Researcher: The target is a HotDog ACOT-type domain-containing protein from the PVC group.

Target sequence: MKTYGHHIIVRQEHLNQYGYLFGGHVLSVIDGLAYIASVRTFPGRNFVTRAIEHAEFMAPARLGDLIEFQFGVERVGITSVVVRVKMFVRCGSCKGTGNLSFDGKIVMVCVDAEGCPVPVERRPAK

Starting minibinder: GPLSLRVSVRGKEPSDVASIAAAALQIQIRNVSNVRGIPEADVPVDIEIDAERDPEGAIRLRIRFVQRPN

Predicted starting complex, target first:
């Protein structure tokens, strides 16, 4: 399965009272990335988030840190996919790979216009 | 039906849990909007959040977007 990358910089409006990136903001970004991975893997399908599981926040991120997300579809069920997301944090001037600060699985369900689960894979035309 | 939120927390870091709960609510609003094209759902949906700080200080998290029968 393909792995995608996405980068953000920690901004002031997303910090908690301790000067660390809010866990909720991370989840909001991760939800969007899980949707992106799902629709890029299965074009023409629509997805809703069913669960965020096995998620760990391991290290804080501070103002000016560079955040790298690595994500992709890890498993394909009949009507669902599991997207694995990892987040790495490094200071903006630091070299090398950042510290793993989030690792989790997002369960996305493929749905029709009425919200009913449908198969993620269409019947092959060939 | 109305959205509902259930949160259980073990451990000591409530400020992150509040932001996590706010994000979960926004995810559910988007789920409903993507399905129905309306801002708020008529379908009853529960959100269950389990959060725990482990001995190493990491936060372990599970969120489920549960649809209740009617």
């Amino acid at each position: 399965m393909k792995t995608y990358g996405h980068h953000i910089i920690v901004r002031q409006e997303h910090l908690n009272q301790y000067g660390y990136l809010f866990g909720g903001h991370v989840l909001s970004v991760i939800d969007g990335l899980a949707y992106i991975a799902s629709v890029r893997t299965f074009p023409g399908r629509n997805f809703v988030t069913r669960a965020i599981e096995h998620a760990e926040f391991m290290a804080p991120a501070r103002l000016g840190d560079l955040i790298e997300f690595q994500f992709g579809v890890e498993r394909v069920g009949i009507t669902s996919v599991v997207v694995r997301v990892k987040m790495f944090v490094r200071c903006g001037s630091c070299k090398g790979t950042g510290n793993l600060s989030f690792d989790g699985k997002i369960v996305m369900v493929c749905v029709d216009a009425e919200g009913c689960p449908v198969p993620v894979e269409r019947r092959p035309a060939k | 039906g109305p959205l509902s939120l259930r949160v259980s927390v073990r451990g000591k870091e409530p400020s992150d849990v509040a932001s996590i709960a706010a994000a979960a609510l926004q995810i559910q609003i988007r789920n409903v909007s993507n399905v129905r094209g309306i801002p708020e759902a008529d379908v009853p949906v529960d959100i269950e959040i389990d959060a725990e700080r482990d001995p190493e200080g990491a936060i372990r998290l599970r969120i489920r977007f549960v649809q209740r029968p009617n």

Modeller: All structures and binding effects here are computed, and would need experiments to confirm them.

Researcher: How would binding shift if the binder took on I20→R, R60→K, L61→R and I63→V?

Modeller: It would likely weaken sharply. Binder I20 and L61 originally rest against target L27, and this candidate has no reliable pose. Charged arginines may suit that nonpolar spot poorly, though no substitution is isolated.

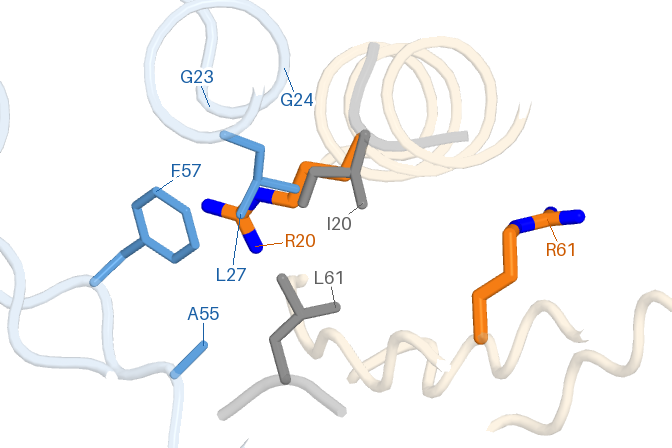
Binder I20→R and L61→R near target L27, A55 and F57, with old side chains gray, new ones orange and target residues blue. Only one of the repeated predictions is pictured each time, with dashes for its possible hydrogen bonds; the text follows the consensus of the predictions, so the two can differ.

Researcher: Any binding benefit from I27→V, R30→N, N31→Y and I59→V?

Modeller: None; they're a large predicted liability. In the baseline, binder R30 forms a salt bridge with target D31, and binder N31 hydrogen-bonds to target T49's backbone. Neutral asparagine cannot keep that bridge, but the new contacts are uncertain.

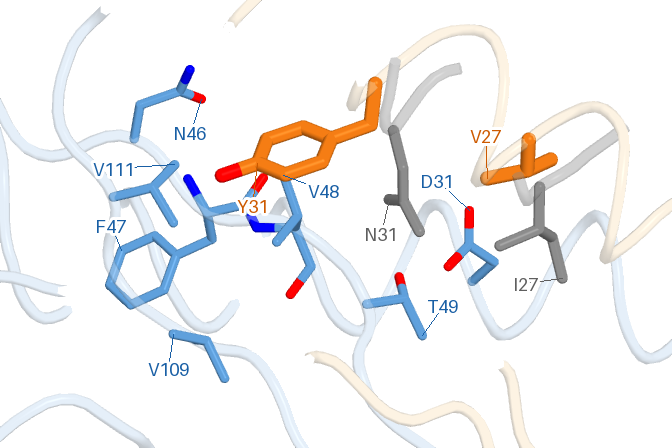
Binder N31→Y and I27→V, overlaid on the earlier pose, near target D31, V48 and T49.

Researcher: Do E13→Q, I20→H and R64→M improve binding?

Modeller: No, predicted binding stays about the same, so the baseline stands. Binder H20 keeps contact with target L27 and adds a hydrogen bond to target E56. The pose shifts, pairing binder R6's backbone with target R50 but breaking binder R30's salt bridge. Gains and losses may cancel.

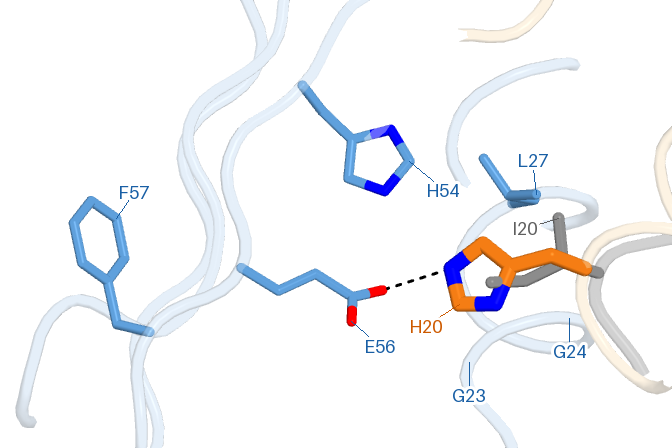
Binder I20→H near target G23, L27 and E56.

Researcher: Could A23→L, N31→Q and A58→L weaken the interaction?

Modeller: Yes, they likely weaken it greatly. Binder A23 sits against target G24, where leucine may not fit, and a longer amide at binder position 31 might miss target T49's backbone. Without a dependable pose, both are inferences.

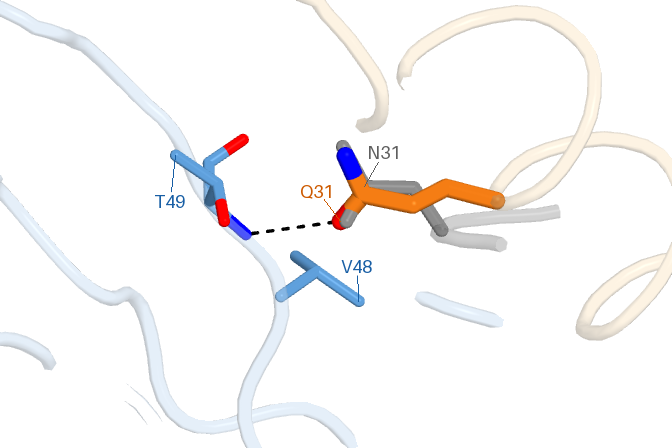
Binder N31→Q near target V48 and T49.

Researcher: I20→L, N31→H and I63→K would impair recognition of the target. True?

Modeller: True, recognition is predicted to suffer. Binder I63 pairs backbones with target I52 and nestles against it. Lysine could bring an unwelcome charge there, but the candidate cannot be placed with confidence.

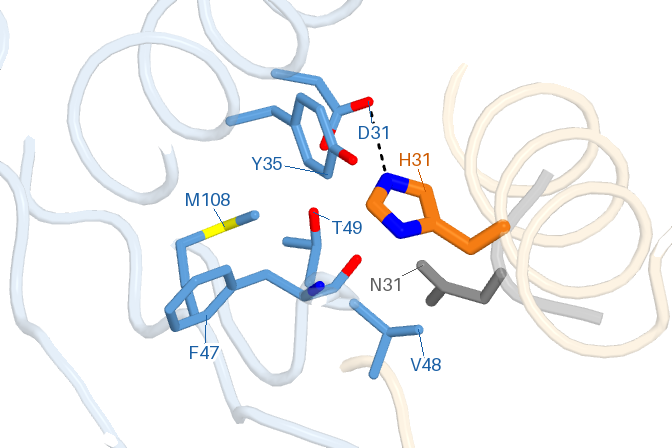
Binder N31→H near target F47, V48 and T49.

Researcher: How would binding shift with I27→R, N34→L and R62→E?

Modeller: It would probably fall steeply. Binder I27 lies against target D31 and T49, while binder N34 and R62 only graze the target. Arginine looks complementary to aspartate but may be too long here; no convincing pose emerges.

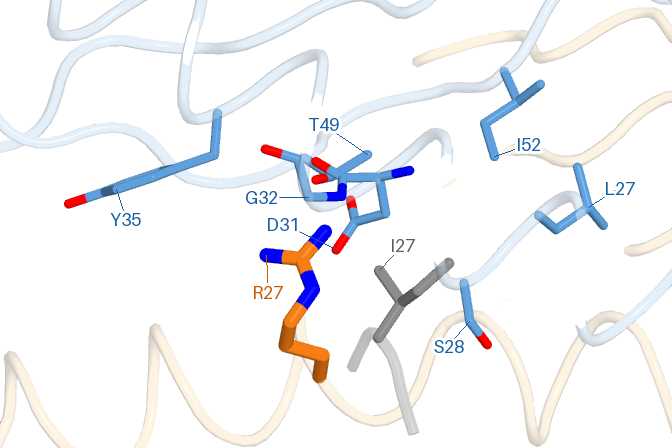
Binder I27→R, overlaid on the earlier pose, near target D31 and T49.

Researcher: Any benefit from D16→Y, L61→Y, R62→Y and I63→M?

Modeller: None; the set is a predicted liability. Binder Y16 gains packing against target G23 and F57, but the pose moves and binder positions 61 to 63 disengage. Losing their backbone pairing with target A55 and I52 plausibly outweighs the gain.

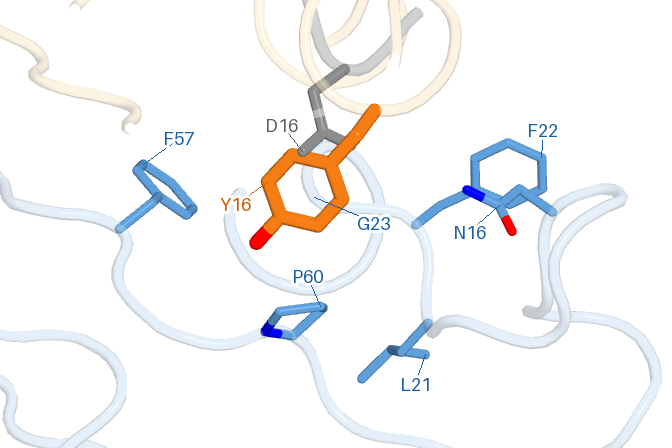
Binder D16→Y near target F22, G23 and F57.

Researcher: Do D16→Q, S19→H, N31→I and R60→W make it bind better?

Modeller: No, it is predicted to bind far worse. Binder S19 and N31 hydrogen-bond to the backbones of target G24 and T49, respectively. Isoleucine's side chain cannot make such a bond, which may contribute, although the new arrangement is unresolved.

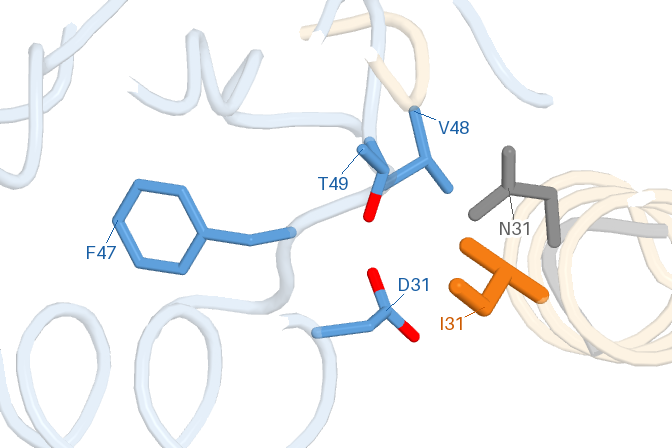
Binder N31→I, overlaid on the earlier pose, near target V48 and T49.

Researcher: Could S4→T, E13→D and S15→A weaken the interaction?

Modeller: Unlikely; they are expected to strengthen it, and this becomes the baseline. Binder positions 13 and 15 previously only brush target Y18; now binder D13 hydrogen-bonds to target N16, and binder A15 rests on that tyrosine. The pose also shifts: the helix gives up some packing, while R6 on the binder's first strand pairs backbones with target R50 and I52, the third strand's former partners. Even conservative substitutions can rearrange a modelled interface.

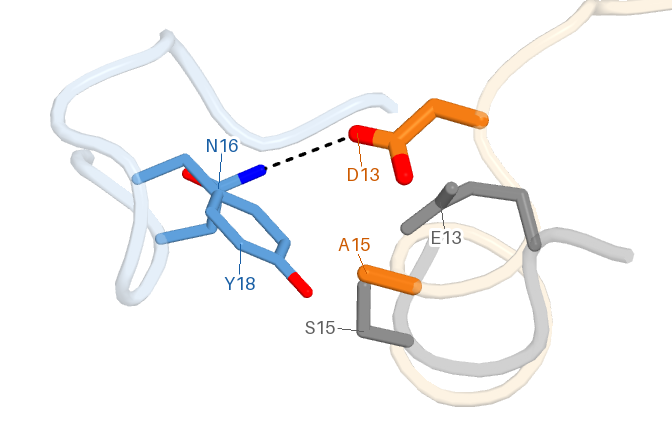
Binder S15→A and E13→D near target N16 and Y18.

Researcher: V7→L and S8→I would impair recognition. True?

Modeller: True, modelled recognition declines. Binder V7 packs against target I52, and binder S8 bonds to its backbone. Neither replacement holds a steady contact, suggesting that together the bulkier residues unsettle the strand pairing.

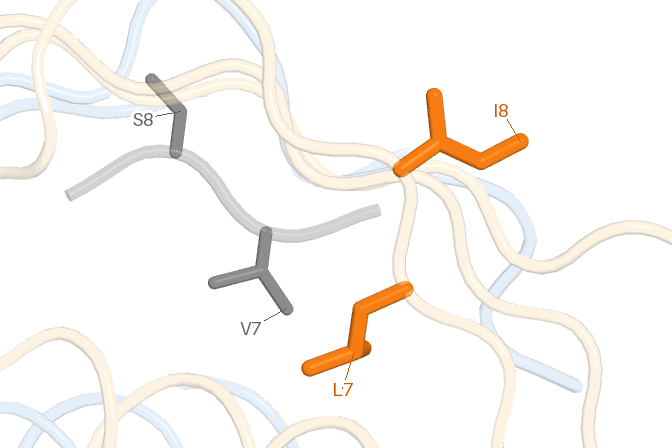
Binder S8→I and V7→L, with the old binder overlaid on the new pose and no target residue near enough to draw.

Researcher: How would binding shift with I27→Y and V35→W?

Modeller: It would likely weaken greatly. Binder Y27 adds a hydrogen bond to target D31, and binder W35 presses against target V48, which valine only skims. However, binder R6's backbone moves from target R50 and I52 to A55. That slip in strand alignment may cost more than the aromatics add.

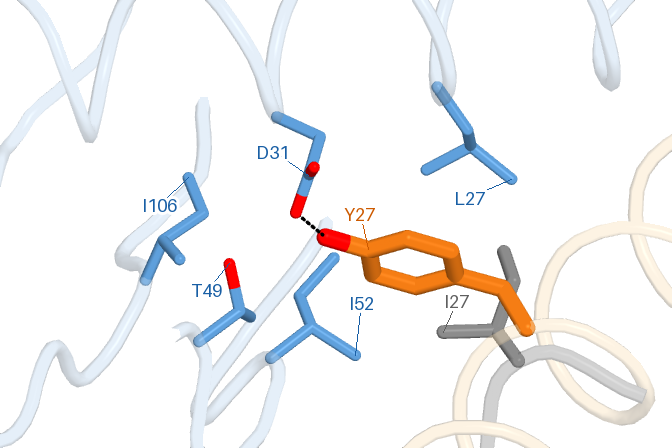
Binder I27→Y near target L27, D31 and I52, with the old binder overlaid on the new pose.

Researcher: Any benefit from R6→D and G11→F?

Modeller: Yes, a large predicted benefit, and both join the baseline. Binder D6 keeps the backbone bonds while removing a positive charge beside target R50. Binder F11 packs against target F57, which glycine hardly reaches, and binder I27 regains target T49. Charge relief and aromatic packing could each help.

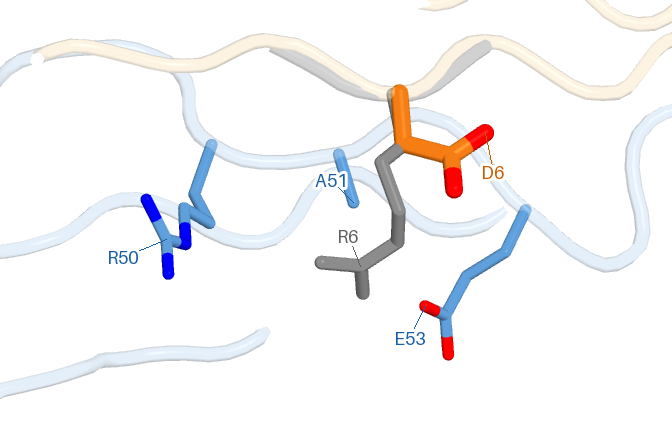
Binder R6→D near target R50, A51 and E53.

Researcher: Do L3→Y and V9→N improve binding?

Modeller: No, predicted binding drops sharply. Binder L3 only grazes target G115, but binder V9 sits against target A55 and F57. Polar asparagine probably suits that greasy patch badly, though there is no trustworthy pose to confirm it.

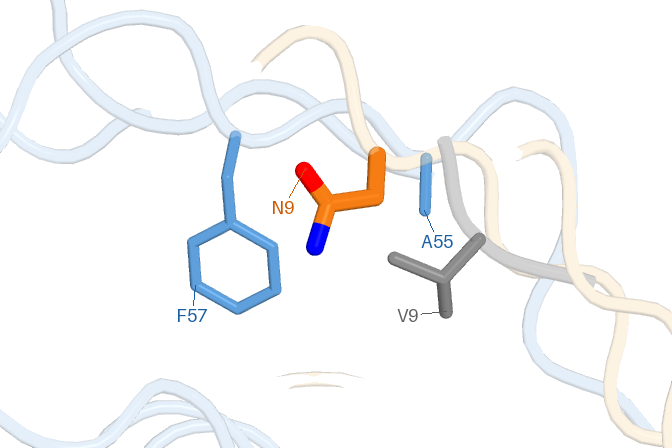
Binder V9→N, overlaid on the earlier pose, near target A55 and F57.

Researcher: Could T4→E, D6→R, I38→V and A41→E weaken the interaction?

Modeller: Unlikely; it is expected to stay similar, and the baseline is kept. Binder position 4 loses its hydrogen bond to target R50, while binder R6 restores the like charge but retains backbone pairing. The other two make no lasting contact. This hints that binder F11 matters more than D6, although the accompanying substitutions blur the comparison.

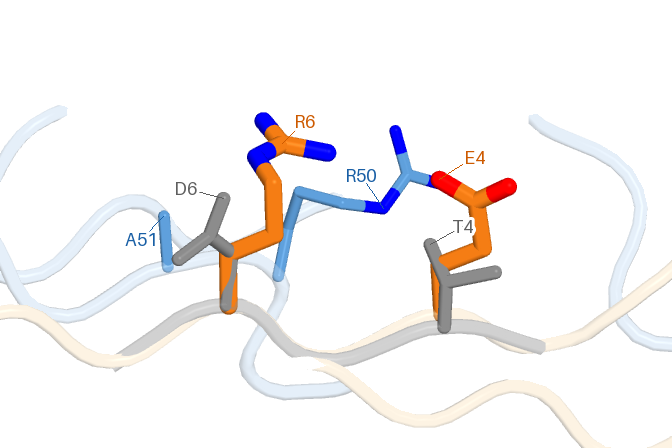
Binder D6→R and T4→E near target R50 and A51.

Researcher: R10→H, A15→D, I20→V and I27→K would impair recognition. True?

Modeller: True, and the predicted loss is large. Binder R10 forms a salt bridge with target E56, which histidine is unlikely to keep, and two nonpolar packing residues become charged. With the placement uncertain, any of these could contribute.

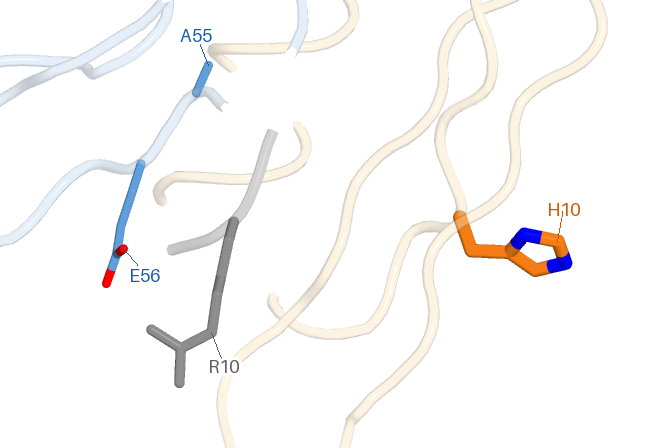
Binder R10→H, overlaid on the earlier pose, near target A55 and E56.

Researcher: How would binding shift with N34→R, D50→V, I63→A and Q67→E?

Modeller: It would probably strengthen, so all four enter the baseline. None of the old residues holds a steady contact, and among the new ones only binder R34 brushes the target. Elsewhere, binder T4 and L5 gain packing, and binder D6 forms a salt bridge with target R50. The substituted residues' own contacts don't explain the improvement.

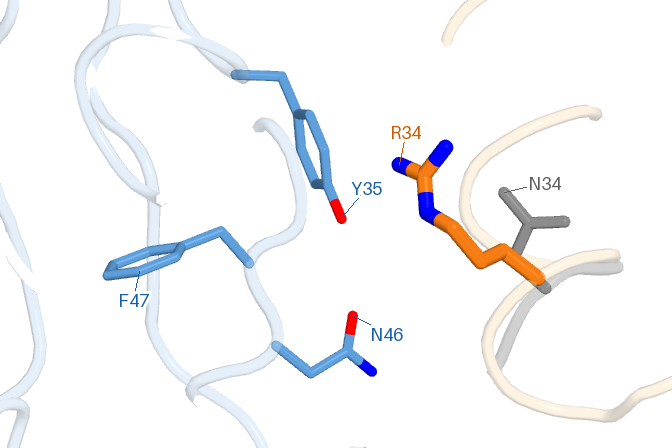
Binder N34→R near target Y35, N46 and F47.

Researcher: Any benefit from V9→L, D13→T and V35→K?

Modeller: None; they're a major predicted liability. Binder L9 keeps valine's partners, and binder K35 settles against target E114 and G115. But the hydrogen bonds from binder D13 to target N16 and from binder R36 to target E114's backbone disappear, as does binder L3's packing, which may explain the drop.

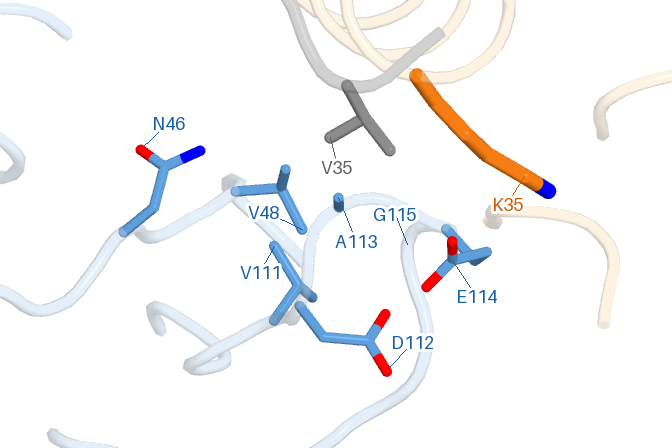
Binder V35→K near target V48, E114 and G115.

Researcher: Do A23→L, I27→L and R36→P make it bind better?

Modeller: No, it is predicted to bind far worse. Binder A23 and I27 both fit against target L27, and binder R36 bonds to target E114. The leucines may crowd that fit and proline may distort the helix, but no clear pose results.

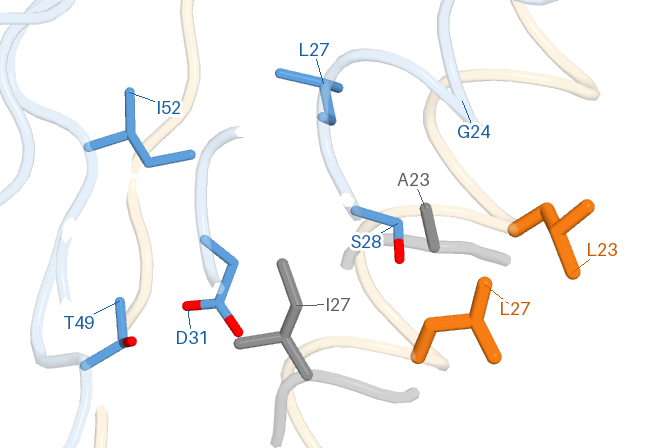
Binder I27→L and A23→L near target G24, L27 and D31.

Researcher: Could V7→I, S19→H and R34→I weaken the interaction?

Modeller: Yes, they likely weaken it. Binder I7 still meets target I52, binder H19 retains the bond to target G24's backbone, and binder position 34 stays peripheral. These contacts leave the decline unexplained.

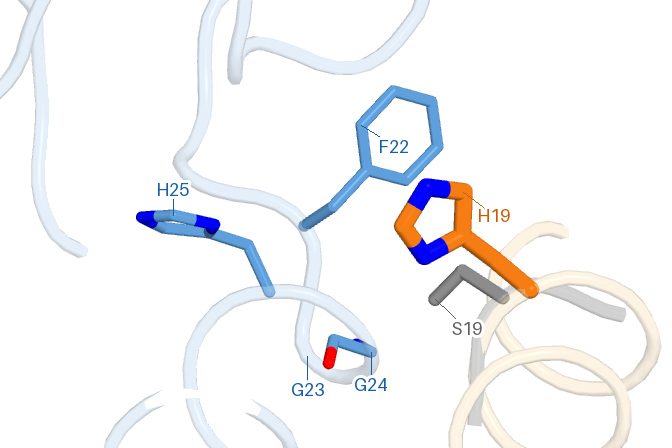
Binder S19→H near target F22 and G24.

Researcher: Which design comes out best?

Modeller: The one carrying S4→T, R6→D, G11→F, E13→D, S15→A, N34→R, D50→V, I63→A and Q67→E. It is predicted to bind far better than the start, with a confidently modelled interface.

Final sequence: GPLTLDVSVRFKDPADVASIAAAALQIQIRNVSRVRGIPEADVPVDIEIVAERDPEGAIRLRARFVERPN

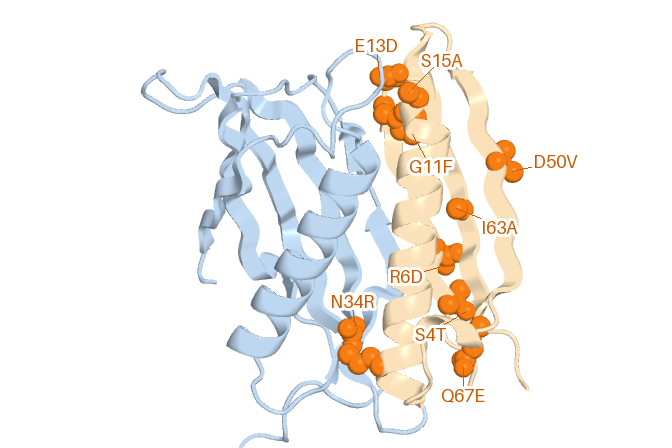
The whole final complex, with the target pale blue, the binder pale orange and side chains that differ from the start as orange spheres.

Researcher: What does this target want from a binder?

Modeller: The predictions favor a binder strand whose positions 6, 8 and 10 pair with the target's backbone between R50 and F57. Nonpolar binder L5, V7, V9 and F11 cover target A51, I52, A55 and F57. Binder D6 and R10 complement the charges of target R50 and E56, although position 6 appears tolerant.

Along the binder's helix, they favor small residues at 15, 19 and 23 and isoleucine at 20 and 27. Polar binder D13, S19, N31 and R36 supply hydrogen bonds to target N16 and the backbones of target G24, T49 and E114.

They disfavor bulk at binder position 23, replacing I27 or N31, putting polar or charged groups on nonpolar patches, and gaining local contacts at the expense of strand alignment. Because every candidate combines substitutions, each single-position preference remains an inference.